A helical minibinder against a bacterial transposase

The starting design was a 66-residue minibinder, two helices joined by a loop, lying across a largely helical face of a bacterial IS116/IS110/IS902 transposase C-terminal domain-containing protein. All structures and outcomes here were computed, and none was tested by experiment.

Target: MLYKNQSQVLQKCLTTTNLLSDASKGRYGKDTAITFREAARASIGSNMPAKSLELKHTIKLILELGSEIDEIENEIKIIMDEINSPILSIPGINYRMGAMIIAEIGDFSRFDSPDKILAYAGFSPSTYQSGQLDGAYAHMKKRGSRYLRYALYNAAKYVCHWDSTFAGYLARKRAEGKHYNVALSHAVKKLLRVIYHLEKSNQQYIKSA

Starting design: SKRIIRVLESLLRRAKRLYRMAKRQKKKVEEDDDGNEELADILEAIMAELRDQIRILRKLLKRAKS

Folding the sequences together gives this model.
Amino acid sequence: MLYKNQSQVLQKCLTTTNLLSDASKGRYGKDTAITFREAARASIGSNMPAKSLELKHTIKLILELGSEIDEIENEIKIIMDEINSPILSIPGINYRMGAMIIAEIGDFSRFDSPDKILAYAGFSPSTYQSGQLDGAYAHMKKRGSRYLRYALYNAAKYVCHWDSTFAGYLARKRAEGKHYNVALSHAVKKLLRVIYHLEKSNQQYIKSA
Amino acid sequence: SKRIIRVLESLLRRAKRLYRMAKRQKKKVEEDDDGNEELADILEAIMAELRDQIRILRKLLKRAKS
């Protein structure tokens, strides 16, 4: 039967929408769409107010958008398989992370050393390198390096978990007394150097015995 | 390579269309007198995912054309 007012209908949808919001950061759950739709229909009944119908349409659109995002992500995976980048051979790097890193760096041949790609990503080879970037070069690097740094930090967390060489490297930095974020930044720099060399040589990552 | 470029261009158009749909719906939700911040937050999260996909697709397309 109908609720006493549209506020009560919206509050029930908000509760179910909170569940959808939690799932949307890792994509929608398989049953959330069906559960919300069935709950909304049961709550509204056959005499739906105009706002309740608009709410139902909004929820349906949200679920369709989630499905479309999943389809696009799968197509990106197929393209990444065709590119066959050595980055994907590193344990802990999934297709999303690999795509972000490759996309942000672009043509690896434009960097003639690992230090150049580190500087492009916003990592100084030394404590005083920040003042040596020219204005246009520094501006472009800061914009691109923000997204690249995000991708690399995220990737390094997983690589340090799934790859024994990186796990050992992180552990050694922590044993030297470095705070976790500092130790992780060292692992990020190491990861970027590995990525650079794998891409330039077109070699697969070799796990340590 | 020409196939990859066509696929990337198609996906980019699709992602941009979906982004505009999400943005329009978010505006409608925000303009509602009852205000549904939770639905607007979900639509913003969807827009953020599409922005990331659009950025990836644009860069991959640029790489494929170079």
């Amino acid at each position: 039967m109908l609720y006493k007012n549209q506020s009560q209908v919206l509050q029930k949808c908000l509760t179910t929408t909170n569940l959808l919001s939690d799932a949307s950061k890792g994509r929608y759950g398989k049953d959330t769409a069906i559960t919300f739709r069935e709950a909304a229909r049961a709550s509204i009944g056959s005499n739906m107010p105009a706002k309740s119908l608009e709410l139902k349409h909004t929820i349906k659109l949200i679920l369709e958008l989630g499905s479309e995002i999943d389809e696009i992500e799968n197509e990106i995976k197929i393209i990444m398989d065709e590119i066959n980048s050595p980055i994907l051979s590193i344990p802990g790097i999934n297709y999303r992370m690999g795509a972000m890193i490759i996309a942000e760096i672009g043509d690896f041949s434009r960097f003639d050393s690992p230090d150049k790609i580190l500087a492009y990503a916003g990592f100084s080879p030394s404590t005083y390198q920040s003042g040596q970037l020219d204005g246009a070069y520094a501006h472009m690097k800061k914009r691109g390096s923000r997204y690249l740094r995000y991708a690399l930090y995220n990737a390094a967390k997983y690589v340090c978990h799934w790859d024994s060489t990186f796990a050992g490297y992180l552990a050694r930095k922590r044993a030297e007394g470095k705070h976790y974020n500092v130790a992780l930044s060292h692992a990020v720099k190491k990861l970027l150097r590995v990525i650079y060399h794998l891409e330039k040589s077109n070699q697969q990552y070799i796990k340590s015995a | 390579s020409k196939r990859i470029i066509r696929v990337l261009e198609s996906l980019l158009r699709r992602a941009k269309r979906l982004y505009r749909m999400a943005k329009r719906q978010k505006k409608k939700v925000e303009e509602d007198d009852d205000g549904n911040e939770e639905l607007a937050d979900i639509l913003e999260a969807i827009m953020a995912e599409l922005r990331d996909q659009i950025r990836i697709l644009r860069k991959l397309l640029k790489r494929a054309k170079s």

The binder's first helix ran along the target helix bearing Leu65, Glu68 and Glu75. Its second helix covered target Ile62, Ile69 and Ile76 and reached across to Met100 and Ala103. Each round of substitutions was made in the best binder so far, called the template.

1. In the p.Arg14Trp variant, predicted recognition of the target equalled the template's. Arg14 had formed salt bridges with target Glu68 and Glu71. Tryptophan hydrogen-bonded to Glu68 and lay against both glutamates and Ile72, which may have made up for the lost charge. The template stayed unchanged.

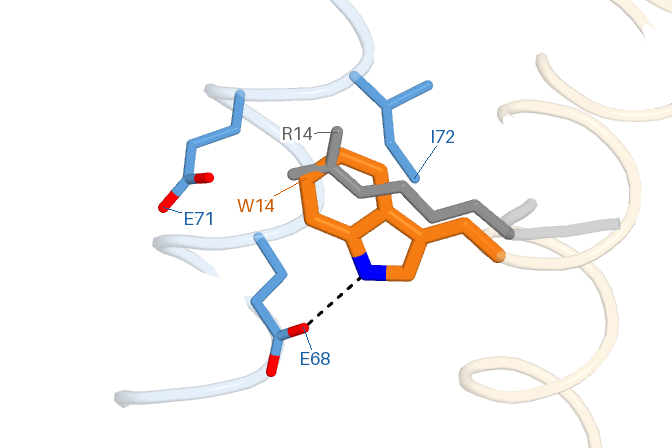
The p.Arg14Trp site beside target Glu68, Glu71 and Ile72, with the old side chain gray, the new one orange and target residues blue. Here and below, any dashes link polar atoms that lie close in one sampled model; only those that persist from model to model count as bonds in the text.

2. Our model suggested that p.Arg3Glu/p.Leu8Ser/p.Leu50Met/p.Lys59Gln left recognition about the same. Binder position 3 lost its salt bridge to target Glu82, and Ser8 only grazed Ile79, where leucine had rested. Met50 and Gln59 kept their predecessors' contacts with target Ile69 and Ala103. The start of the first helix seemed to contribute little, and the set was not kept.

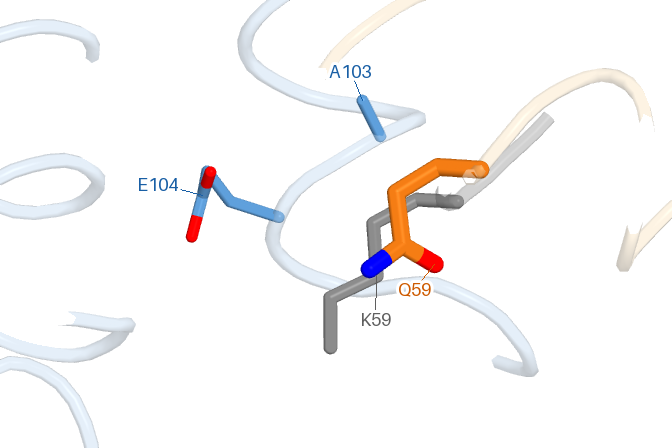
The p.Lys59Gln site with target Ala103 and Glu104.

3. It seemed that p.Gln25Ile left predicted affinity where it was. Isoleucine still touched target Leu61 but could not make glutamine's hydrogen bond to Thr58. Binder Met21 gained contact with target Leu65 while binder Leu39 lost Thr58, perhaps an even trade overall. Gln25 stayed.

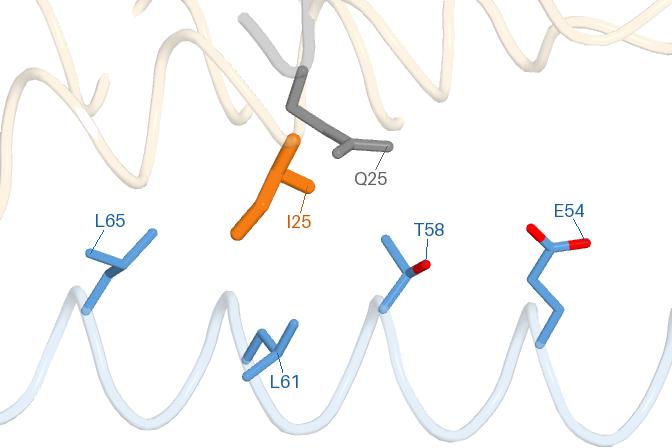
The p.Gln25Ile site among target Glu54, Thr58, Leu61 and Leu65.

4. The p.Ile56Trp variant was a weaker predicted binder than the template. Ile56 had nestled against target Ala99 and Met100, whereas tryptophan lay on Arg96 and Met100. Despite new contacts elsewhere, binder Asp52 lost its salt bridge to target Arg96. The large ring probably fitted this spot less well than a compact hydrophobic side chain, and it was dropped.

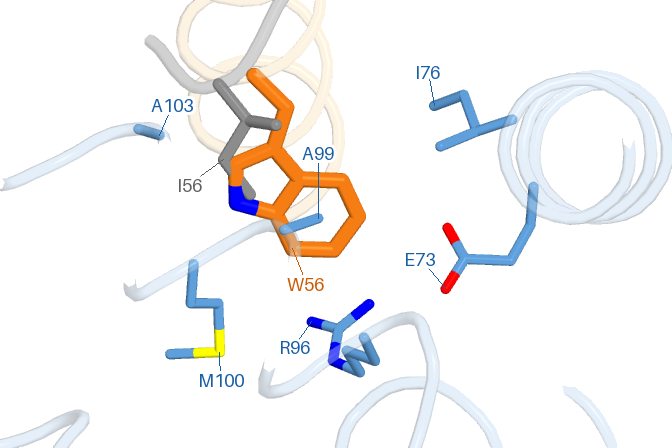
The p.Ile56Trp site with target Arg96, Ala99, Met100 and their neighbours.

5. With p.Leu39Ala, modelled recognition matched the template's. Leucine had rested on target Thr58, while the much shorter alanine only brushed Thr58 and Ile62. That contact apparently mattered little, though Leu39 remained in place.

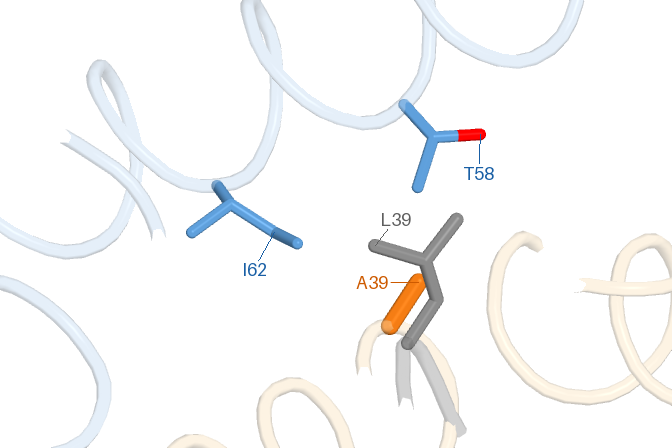
The p.Leu39Ala site near target Thr58 and Ile62, with the old binder laid onto the new pose.

6. The model indicated that p.Arg3Asp did not affect recognition. Reversing the charge removed the salt bridge to target Glu82 and left no lasting contact. As in design 2, this ion pair looked dispensable, perhaps because water competes well for charges at an interface's edge. The template was retained.

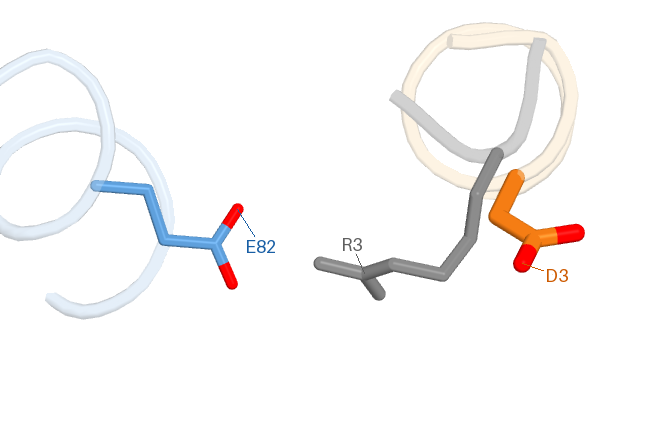
The p.Arg3Asp site and target Glu82.

7. The p.Asp33Tyr substitution appeared to leave computed affinity unchanged. Asp33, in the binder's loop, had no persistent partner, and tyrosine reached target Lys51. A ring lying on a flexible surface lysine may bury too little to matter, and it was not adopted.

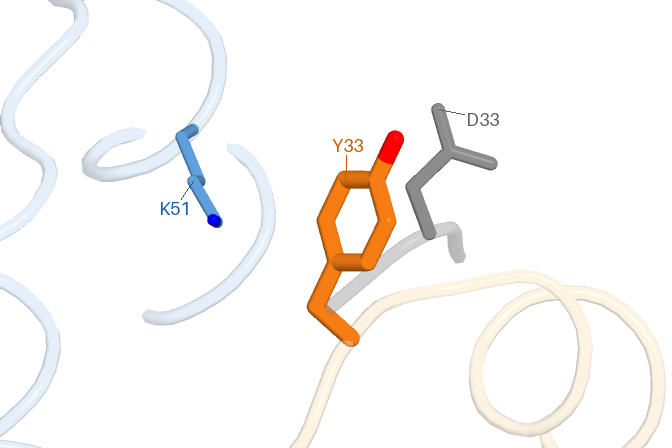
The p.Asp33Tyr site beside target Lys51, with the old binder laid onto the new pose.

8. The p.Glu38Asp variant was no different from the template in predicted binding. Glutamate had leaned on target Leu14, while aspartate, one carbon shorter, just reached Thr35. The Leu14 contact thus seemed expendable, and the template stood.

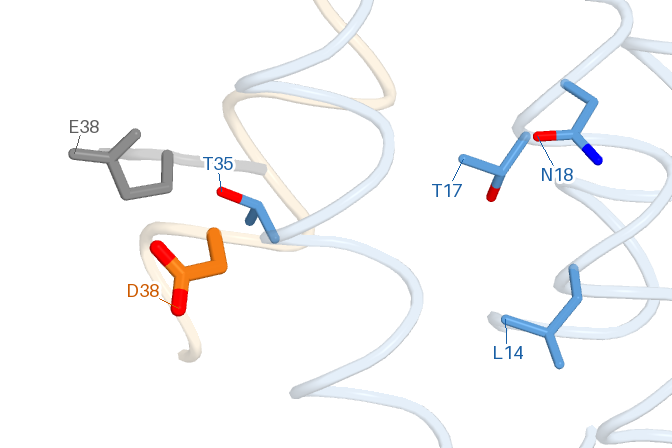
The p.Glu38Asp site with target Leu14, Thr17, Asn18 and Thr35.

9. In the p.Ala15Arg/p.Ala22Val/p.Asp32Glu/p.Glu38Arg variant, predicted recognition was far poorer than in the template. Ala15 had scarcely met the target, but Arg15 formed a salt bridge with target Glu75 and a hydrogen bond to the Glu68 backbone. Val22 settled on target Leu65, Glu32 grazed Glu54, and Arg38 exchanged Leu14 for Thr35 and Ala39. Meanwhile, binder Arg14 lost its hold on target Glu71 and Ile72. Crowding by Arg15 is one possibility, but the contacts do not explain so large a fall or single out a cause. The set was discarded.

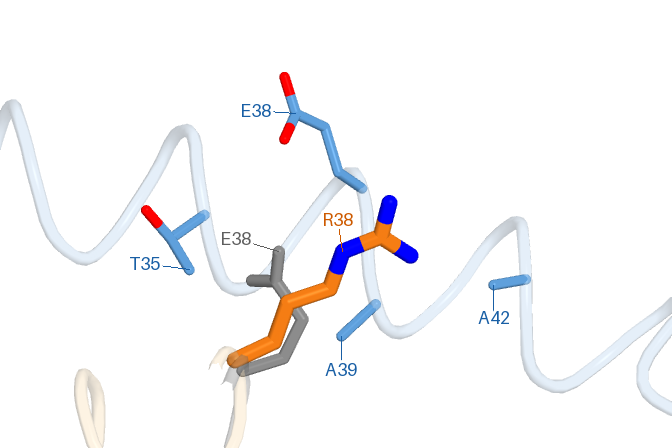
The p.Glu38Arg site near target Thr35, Glu38, Ala39 and Ala42, with the old binder laid onto the new pose.

10. Our model suggested that p.Lys28Arg made no real difference to recognition. Lysine had made no sustained contact, while arginine formed a salt bridge with target Glu54. Gaining a peripheral ion pair seemed to matter as little as losing one, and Lys28 stayed.

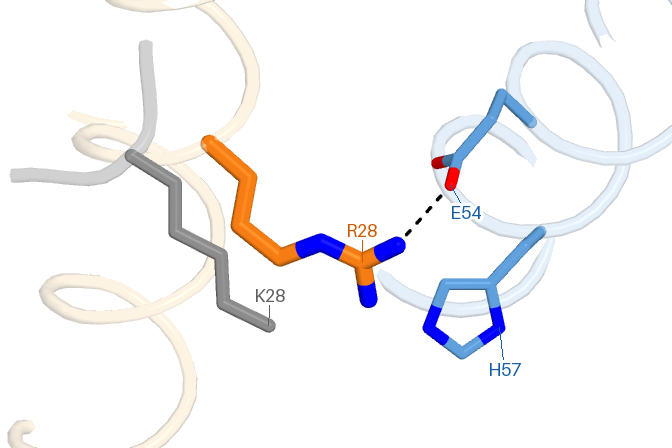
The p.Lys28Arg site with target Glu54 and His57.

11. It seemed that p.Arg14Gln/p.Ala22Phe/p.Leu39Tyr/p.Glu49Asp left predicted affinity much lower. The variant could not be placed reliably, so its contacts are unknown. It removed the charge facing target Glu68 and Glu71, shortened the side chain on Ile69, and put aromatic rings where the template met Leu65 and Thr58. Since binder position 14 had tolerated a neutral residue, excess bulk at 22 or 39 is a plausible but unproven cause. None of these was kept.

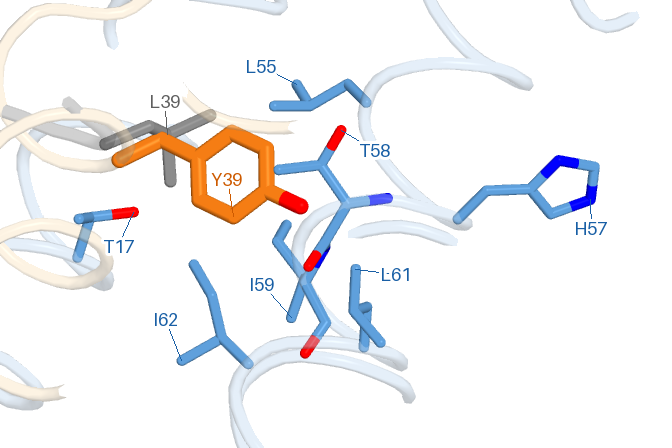
The p.Leu39Tyr site near target Leu55, Thr58 and Ile62, with the variant laid onto the earlier design's pose.

12. The p.Asn36Lys/p.Glu38Ser/p.Leu57Phe/p.Leu60Arg variant was a stronger predicted binder than the template. Phe57 covered target Ile72 as well as the Ile76 that leucine had touched. Arg60 lay along target Ile79 and Ile83, where Leu60 had met Ala103, a reminder that arginine's long stem can pack against hydrophobic surface. Lys36 skimmed target Lys51 and Leu55 instead of Leu10, and Ser38 met Thr35 instead of Leu14. Binder Glu49 gained a salt bridge to target Arg27, while binder Arg3, Leu8 and Leu39 lost contacts. Broader coverage of the target's isoleucines may explain the gain, although no substitution was tested alone. This became the template.

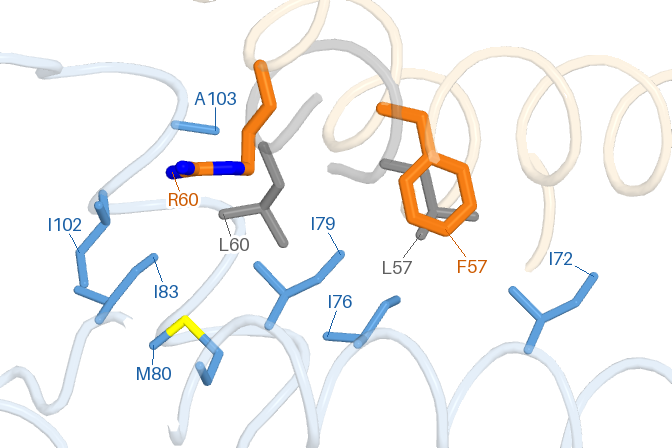
The p.Leu57Phe and p.Leu60Arg sites with target Ile72, Ile76, Ile79, Ile83 and Ala103.

13. With p.Leu8Val/p.Leu11Ile/p.Arg14Met/p.Lys59Gly, modelled recognition was far poorer than in the new template, and no dependable pose emerged. Leu8 had been marginal, but Leu11 had rested on target Glu75, Arg14 had paired with Glu68 and Glu71, and Lys59 had lain on Ala103 and Glu104. Glycine and beta-branched residues suit helices less well than those they replaced, so a less stable fold may have added to any lost contacts. The set was rejected.

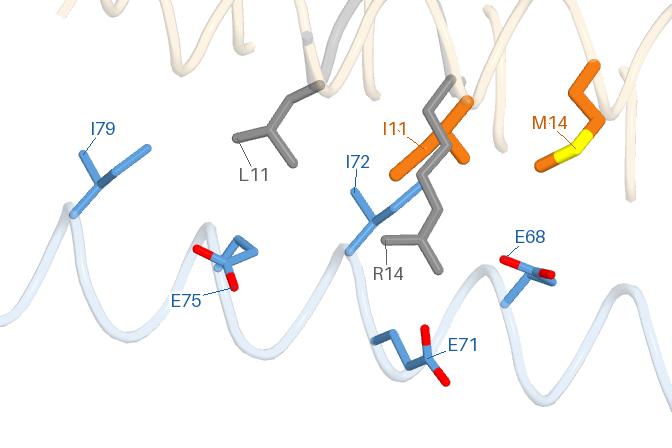
The p.Arg14Met and p.Leu11Ile sites near target Glu68, Glu71 and Glu75, with the variant laid onto the earlier design's pose.

14. The model indicated that p.Asp52Phe enhanced recognition. Aspartate had formed a salt bridge with target Arg96 and a hydrogen bond to Tyr150, while also touching Met100. Phenylalanine gave up both polar bonds but packed against all of those residues and Met97. A patch of methionines, a tyrosine and an arginine stem probably suits a ring better than a carboxylate, which is costly to strip of water. The substitution joined the template.

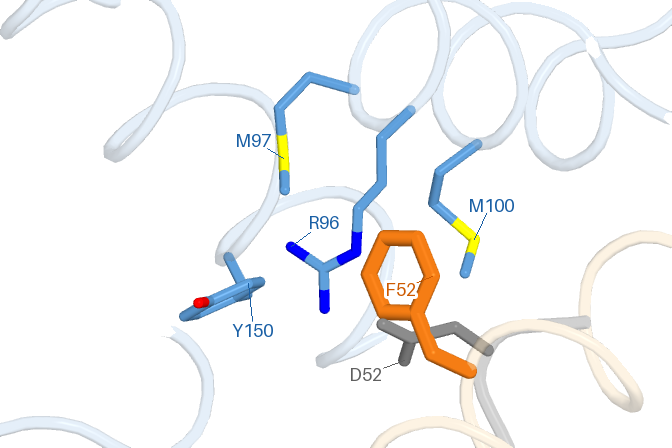
The p.Asp52Phe site among target Arg96, Met97, Met100 and Tyr150.

15. The p.Leu18Glu/p.Leu50Met/p.Arg55Gly/p.Phe57Tyr set appeared to lower computed affinity sharply, leaving no trustworthy pose. Glu18 put an acid where leucine had met target Leu65 and the acidic Glu68. Gly55 removed a side chain that had bonded to target Glu104 and Ser145 and rested on Met100 and Tyr147. Tyr57 added a hydroxyl by target Ile72 and Ile76. Met50, facing target Ile69, had been tolerated in design 2, so the others are likelier causes. The template was kept.

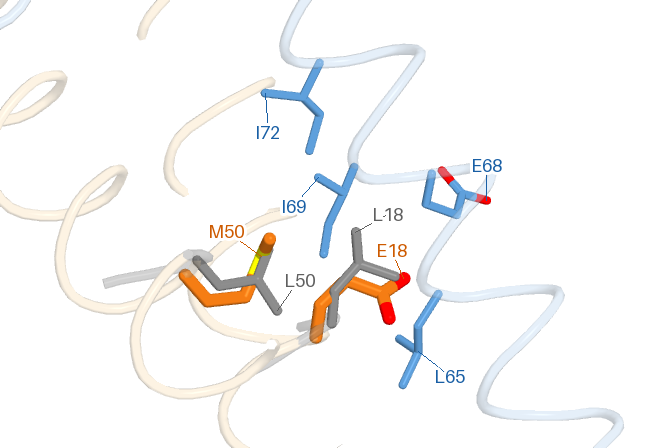
The p.Leu18Glu and p.Leu50Met sites near target Leu65, Glu68, Ile69 and Ile72, with the variant laid onto the earlier design's pose.

16. The p.Ala15Trp variant was a far weaker predicted binder than the template, and its placement was uncertain. Alanine had only just touched target Ile72. Together with Arg15 in design 9, this suggests that the position has little room, and that a small residue lets the helices lie close. Ala15 stayed.

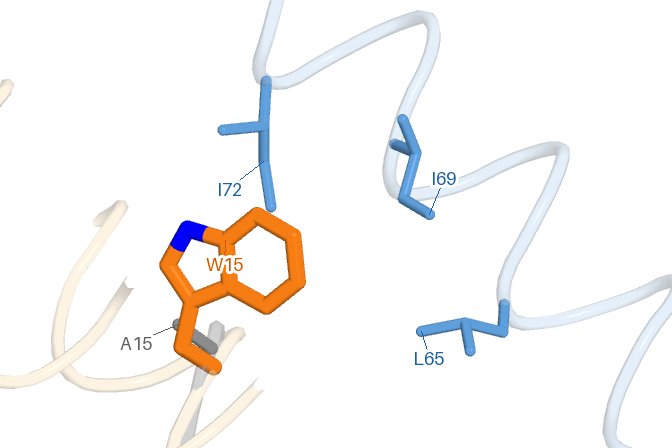
The p.Ala15Trp site with target Leu65, Ile69 and Ile72.

17. In the p.Gln25Lys/p.Phe52Asp/p.Arg55Asp/p.Ile56Asn variant, predicted recognition was far poorer, with no reliable pose. Lys25 replaced the glutamine bonded to target Thr58, and Asp52 undid the previous gain. Asp55 turned the partner of target Glu104 into a like charge, while Asn56 put a polar group by Ala99 and Met100. Losing so much packing around target Met100 probably hurt, though the effects cannot be separated. The set was dropped.

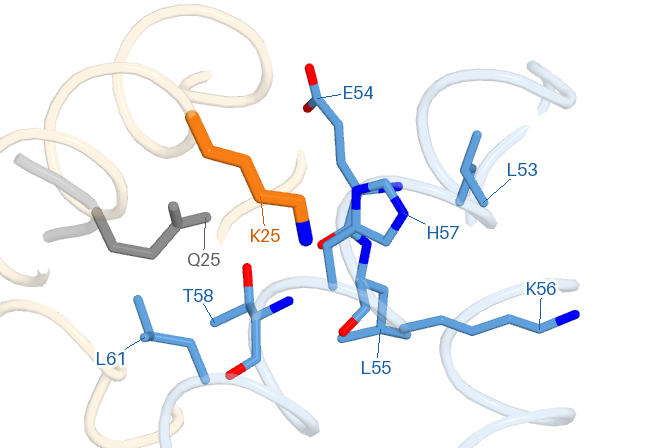
The p.Gln25Lys site near target Glu54, Thr58 and Leu61, with the variant laid onto the earlier design's pose.

The best binder was design 14, carrying p.Asn36Lys/p.Glu38Ser/p.Asp52Phe/p.Leu57Phe/p.Leu60Arg. It was predicted to bind far better than the starting design, with a confidently modelled interface.

Final design: SKRIIRVLESLLRRAKRLYRMAKRQKKKVEEDDDGKESLADILEAIMAELRFQIRIFRKRLKRAKS

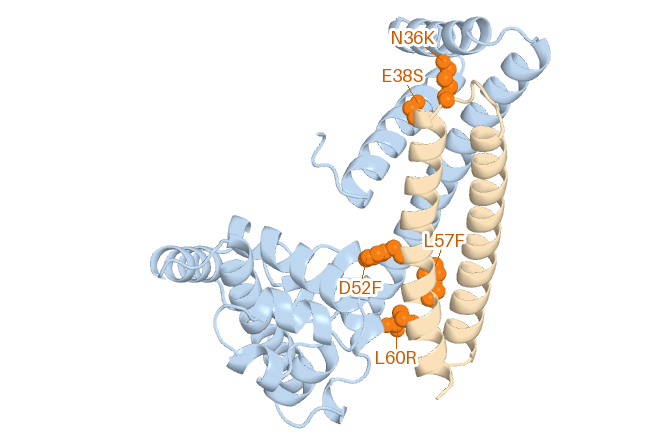
The final complex, with the target pale blue, the binder pale orange and side chains that differ from the start as orange spheres.

Against this target, the predictions favor close hydrophobic packing by the binder's second helix. The clearest preferences are an aromatic ring at binder position 52, against target Arg96, Met97, Met100 and Tyr150, and a compact hydrophobic residue at 56, against Ala99 and Met100. Binder Phe57 and Arg60 covered the target's isoleucines from Ile72 to Ile83, though they were supported only as part of a set. Binder Leu18, Ile42, Leu43, Ile46 and Leu50 continued the packing over target Ile62, Leu65 and Ile69.

Around that core, the favored design paired binder Arg14 with target Glu68 and Glu71, Gln53 with Glu73, and Arg55 and Lys59 with Glu104, although positions 14 and 59 accepted some neutral replacements. The predictions argue against bulk at binder position 15, tryptophan at 56 and, less certainly, helical glycines or acids at 18 and 55. Extra contacts at the rim or in the loop brought no predicted benefit on their own.